A binder for this site on a bacterial ArsR family transcriptional regulator faces a mixed surface, where greasy side chains lie among charged groups and exposed backbone. Which parts should it cover, and with what chemistry?

Target: MLVDSPDLPQRYFKKTIRNDIEKVTLDAEMIRLLTGIDESKNISQVARAVKMDLSRVREILGKLLDLGLVVHVAKEIIYLDRAVIEFLIKKLSEAVGPMAEIVIEDIMDEMGLQIDRIPVDAASDFVRNIAREIPQEENRILFEDAVLTRIPKR

Starting antibody Fv: VH: QVHLVQSGAEVKEPGSSVTVSCKASGGSSSILGISWVRQAPGQGLEWMGGIYPFLAFITSAQRFQGRVTFTADESTTTVYMDLSSLRSDDTAVYYCARLDAFPRSSGGGILRFYMDSWGQGTLVTVSS VL: EIVMTQSPATLSLSSGERATLSCRASRSVDTSLAWYQQKPGQAPRLLIYDASSLETGFSARFAGSGSGTEFTLTISSLQSEDSAIYYCQQSYNLALYTFGQGTKVEIK

Structures and effects on binding alike come from computation, not experiment. Numbering is sequential along each chain. Antibody residues are marked HC (heavy chain) or LC (light chain), and unmarked residues are the target's. Each candidate is built on, and compared with, the baseline, the best design so far.

## Candidate 1

Problem: How does HC L55Q/L111Y, in CDR-H2 and CDR-H3, fare?

Solution: It ranks far worse. In the baseline, HC Leu55 grazes Leu69 and nearby residues, while HC Leu111 hydrogen-bonds backbone to backbone with Leu26 and rests against Asp27, Ala28 and Ile31. The candidate cannot be placed reliably; glutamine's polarity or tyrosine's bulk may be responsible.

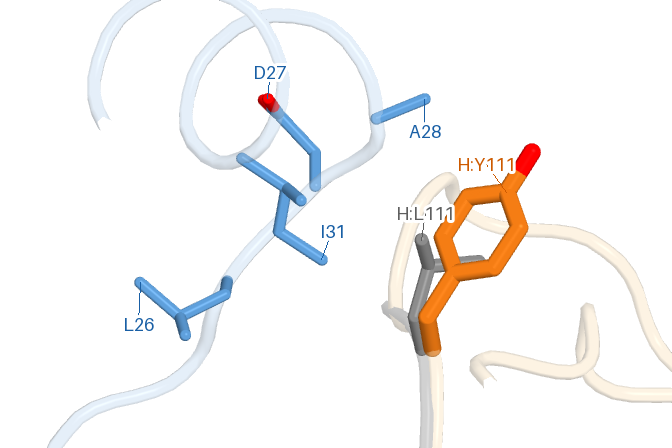
HC L111Y is overlaid on the baseline pose near Leu26, Asp27, Ala28 and Ile31, with the old side chain gray, the new orange and target residues blue. Dashes in these pictures mark polar contacts in a single prediction; the description keeps to bonds found in a majority of the models.

## Candidate 2

Problem: What follows from HC L111H/F113Q in CDR-H3?

Solution: Predicted binding is much weaker, and the pose is uncertain. Both original side chains cover the helical Ile31, which more polar replacements would plausibly shield less well.

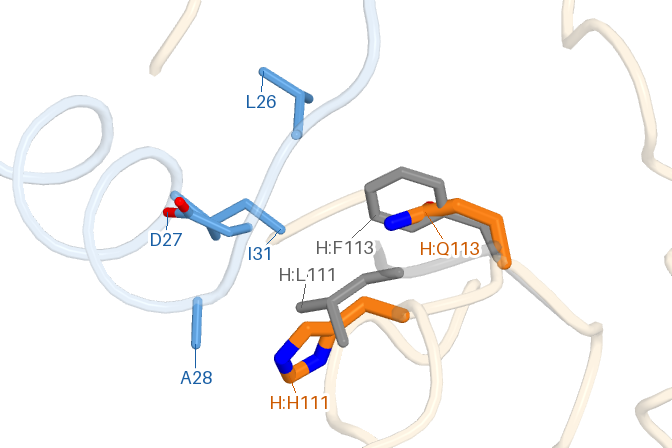
HC L111H/F113Q is overlaid on the baseline pose beside Leu26, Asp27, Ala28 and Ile31.

## Candidate 3

Problem: What does HC L55K/A56M do in CDR-H2?

Solution: It is far inferior by the score. HC Ala56 ordinarily sits against Lys15, which HC Leu55 also brushes. Charge repulsion or crowding is conceivable, though no dependable pose emerges to show either.

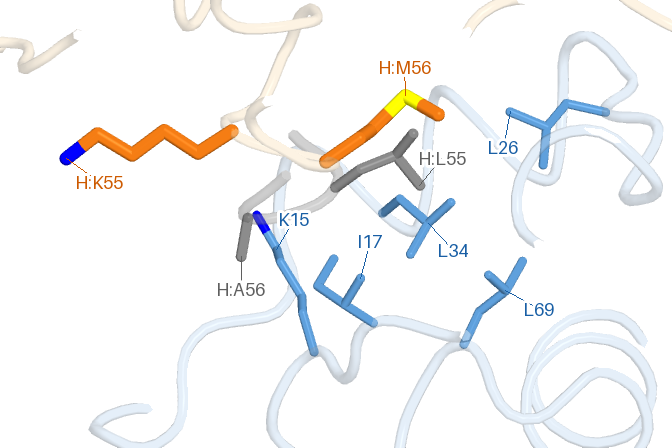
HC L55K/A56M is overlaid on the baseline pose near Lys15, Ile17, Leu34 and Leu69.

## Candidate 4

Problem: How does HC F54Y/G109L, in CDR-H2 and CDR-H3, compare?

Solution: It ranks much worse, without a trustworthy pose. HC Phe54 makes a backbone hydrogen bond to Lys15 and nestles among Leu26, Ile31, Leu34 and Thr35, largely nonpolar surroundings that may disfavor a hydroxyl. Alternatively, leucine may not fit where HC Gly109 skims Leu26, Asp27 and Ala28.

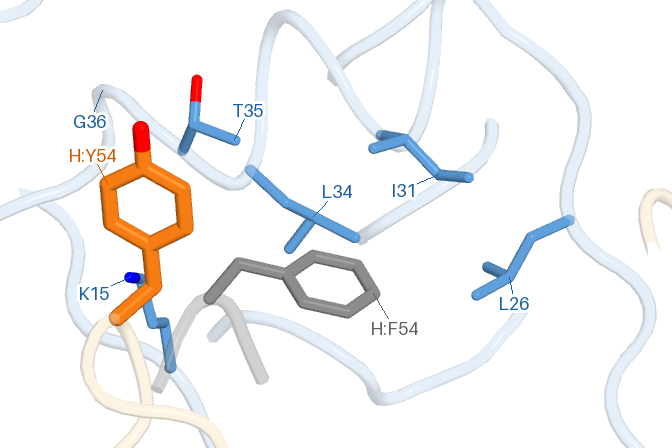
HC F54Y is overlaid on the baseline pose among Lys15, Leu26, Ile31, Leu34 and Thr35.

## Candidate 5

Problem: What happens with HC F57Y/S106R, in CDR-H2 and CDR-H3?

Solution: It is predicted to bind more tightly and becomes the baseline. HC Tyr57 keeps the aromatic contact with Ile17 and Ile21, and HC Leu55 now settles against Leu69. HC position 106 has no consistent contact before or after. Neither mutation can be credited alone.

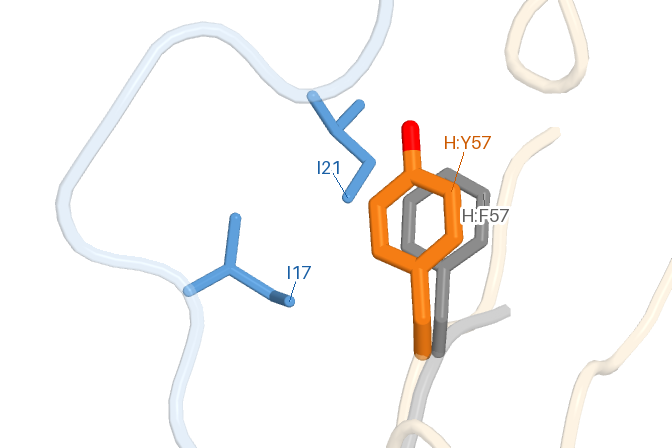
HC F57Y is shown with Ile17 and Ile21.

## Candidate 6

Problem: How does HC S30I/L111M, in CDR-H1 and CDR-H3, fare?

Solution: It ranks better, and both mutations are carried forward. HC Met111 retains leucine's contacts and backbone hydrogen bond, and also lies against Leu26, perhaps because its unbranched chain adapts to the surface. HC position 30 still makes no lasting contact, but an indirect contribution remains possible. Packing between HC Phe113 and Leu26, and between LC Asn93 and Glu22, is lost.

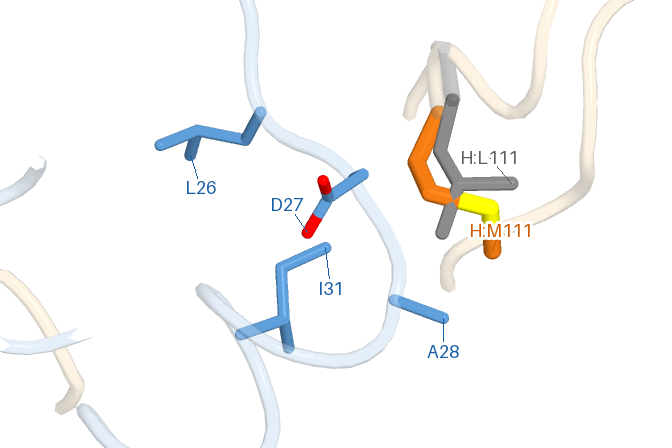
HC L111M is shown with Leu26, Asp27, Ala28 and Ile31.

## Candidate 7

Problem: What does HC L55N/Y57S do in CDR-H2?

Solution: It is predicted to bind far more weakly, and its placement is unresolved. Small polar side chains probably cannot replace HC Leu55 against Leu69 and HC Tyr57 across Ile17 and Ile21.

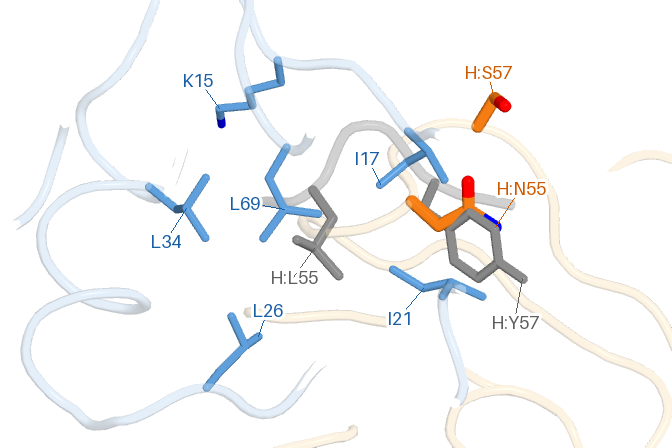
HC L55N/Y57S is overlaid on the baseline pose near Ile17, Ile21 and Leu69.

## Candidate 8

Problem: How does HC I31P/F54W, in CDR-H1 and CDR-H2, compare?

Solution: It ranks far worse. HC Trp54 keeps phenylalanine's contacts except Thr35. HC Pro53 gains a backbone hydrogen bond to Lys15, while LC Asn93 trades its hydrogen bond with Glu22 for simple contact. Tryptophan may be oversized, or HC Pro31, which like its predecessor has no stable target contact, may distort its loop.

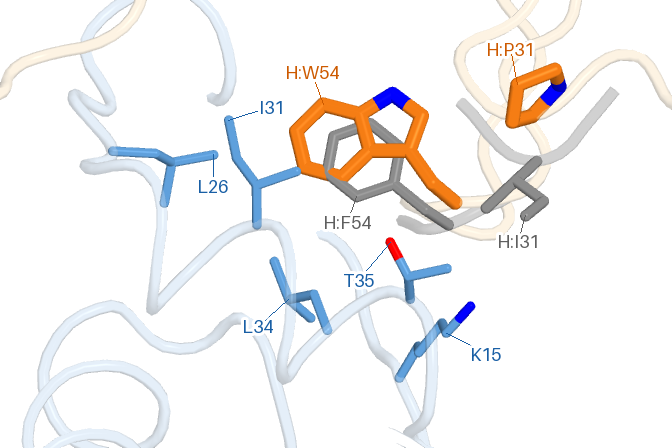
HC I31P/F54W is shown with Lys15, Leu26, Ile31, Leu34 and Thr35.

## Candidate 9

Problem: What follows from HC Y57I/A101V, in CDR-H2 and CDR-H3?

Solution: The candidate is much inferior by the score and has no reliable pose. Isoleucine is hydrophobic but lacks the flat ring that spans Ile17 and Ile21. Valine may also crowd Ile31, which HC Ala101 only brushes.

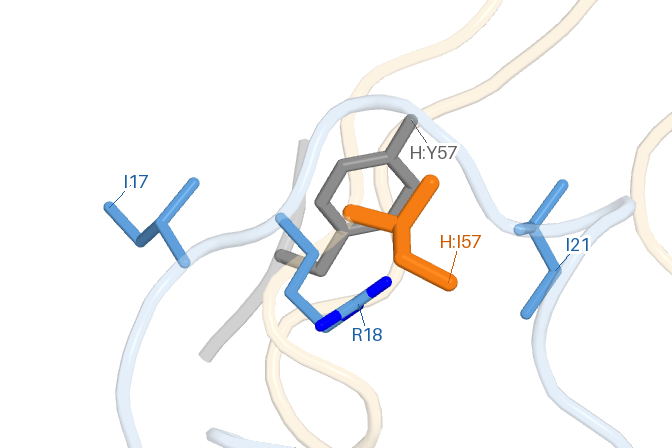
HC Y57I is shown with Ile17, Arg18 and Ile21.

## Candidate 10

Problem: What happens with HC Y57V/F113K, in CDR-H2 and CDR-H3?

Solution: Predicted binding weakens sharply, and the docking is uncertain. Valine offers Ile17 and Ile21 less surface than tyrosine, and lysine puts a charge where HC Phe113 covers Ile31. Either could account for the drop.

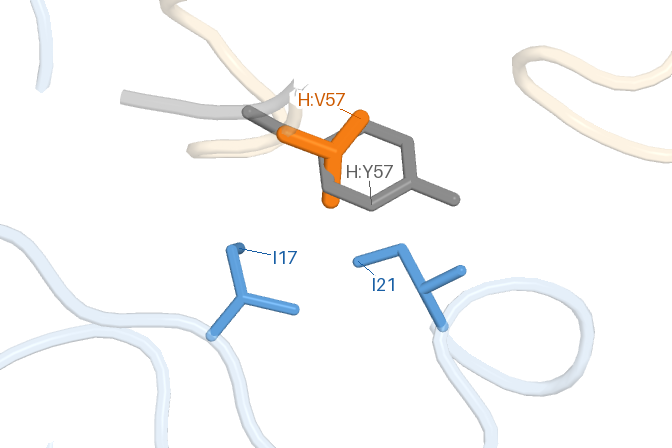
HC Y57V is overlaid on the baseline pose beside Ile17 and Ile21.

## Candidate 11

Problem: What does HC P53F/F54L do in CDR-H2?

Solution: It ranks about the same, so the baseline stays. HC Leu54 keeps the Lys15 hydrogen bond and meets Ile31, Leu34 and Thr35, but leaves Leu26, which HC Phe113 picks up. HC Phe53 makes a backbone hydrogen bond to Lys15, which proline only grazed. LC Asn93 regains packing with Glu22, and HC Ile110 loses Thr25. Gains and losses may cancel.

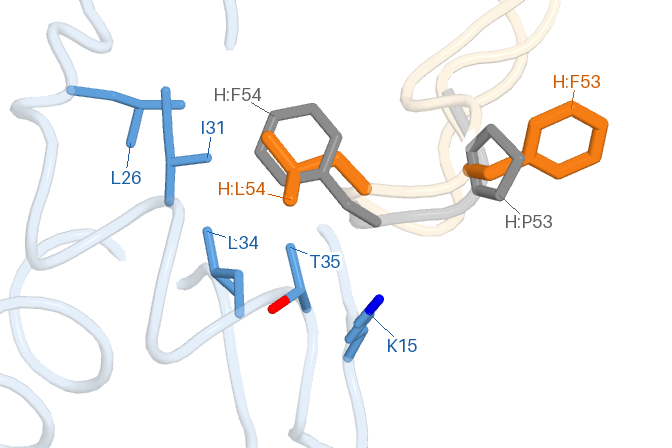
HC P53F/F54L is shown with Lys15, Leu26, Ile31, Leu34 and Thr35.

## Candidate 12

Problem: How does HC Y57F with LC L96G, in CDR-H2 and CDR-L3, fare?

Solution: It ranks worse. HC Phe57 holds Ile21 but loses Ile17, and the hydrogen bond from LC Asn93 to Glu22 disappears, although HC Leu55 gains Ile21 and Leu26. Phenylalanine reached Ile17 in the starting design, so the missing hydroxyl is not a clear cause. LC position 96 has no persistent contact either way, but glycine might loosen its loop.

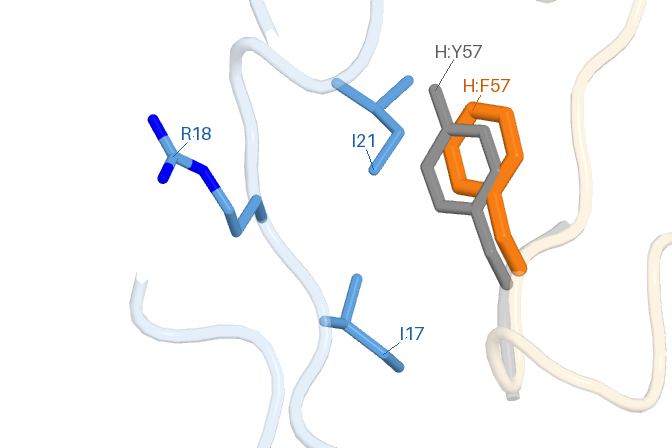
HC Y57F is shown with Ile17, Arg18 and Ile21.

## Candidate 13

Problem: How does HC F54E with LC A95S, in CDR-H2 and CDR-L3, compare?

Solution: It is predicted to bind much more weakly, with no convincing pose. Burying glutamate among Leu26, Ile31 and Leu34 is the likelier cost, since LC Ala95 only skims Ile21.

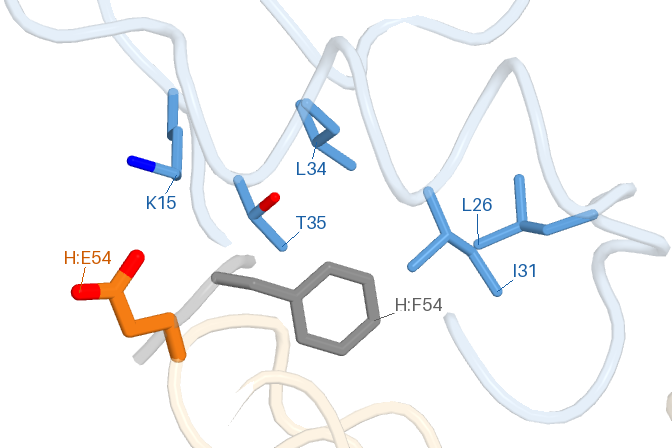
HC F54E is shown with Lys15, Leu26, Ile31, Leu34 and Thr35.

## Candidate 14

Problem: What follows from HC L32E/I110N, in CDR-H1 and CDR-H3?

Solution: It is far inferior by the score. HC Glu32 only grazes Ile31, which leucine covered, whereas HC Asn110 preserves isoleucine's contact with Thr25. LC Asn93 touches Glu22 but loses the hydrogen bond. Charge beside Ile31 is a plausible, though unisolated, cause.

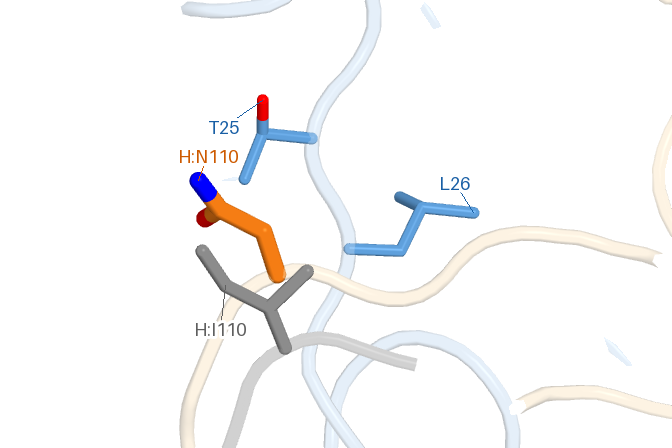
HC I110N is shown with Thr25 and Leu26.

## What the target wants

Candidate 6, carrying HC S30I/F57Y/S106R/L111M, is the best overall. It ranks far better than the start, and its predicted interface is confident.

Final design: VH: QVHLVQSGAEVKEPGSSVTVSCKASGGSSIILGISWVRQAPGQGLEWMGGIYPFLAYITSAQRFQGRVTFTADESTTTVYMDLSSLRSDDTAVYYCARLDAFPRSRGGGIMRFYMDSWGQGTLVTVSS VL: EIVMTQSPATLSLSSGERATLSCRASRSVDTSLAWYQQKPGQAPRLLIYDASSLETGFSARFAGSGSGTEFTLTISSLQSEDSAIYYCQQSYNLALYTFGQGTKVEIK

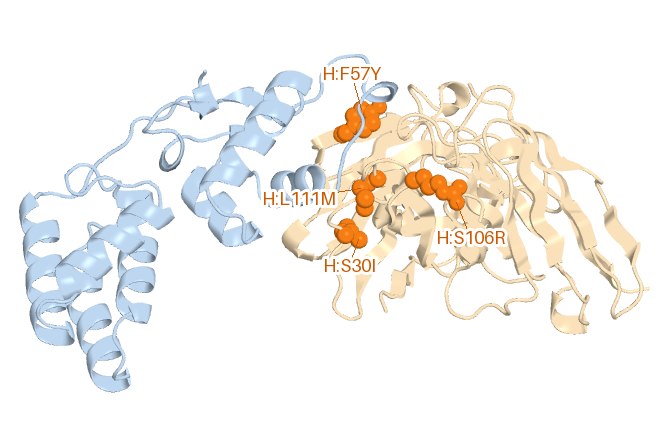
The final complex shows the target in pale blue, the binder in pale orange and side chains changed from the start as orange spheres.

The predictions favor nonpolar cover around Ile31, supplied by HC Leu32, Phe54, Met111 and Phe113. HC position 54 suits phenylalanine, or leucine when paired with HC Phe53. They also favor an aromatic ring at HC position 57 over Ile17 and Ile21, and HC Leu55 against Leu69. Backbone hydrogen bonds tie HC Phe54 to Lys15 and HC Met111 to Leu26. HC Ala56 against Lys15, HC Ile110 against Thr25, LC Leu94 against Ile21 and the hydrogen bond from LC Asn93 to Glu22 complete the interface.

The predictions disfavor polar or charged side chains at HC positions 32, 54, 55, 111 and 113, tryptophan at HC position 54, and loss of the ring at HC position 57. Because every candidate pairs two mutations, these preferences remain inferences.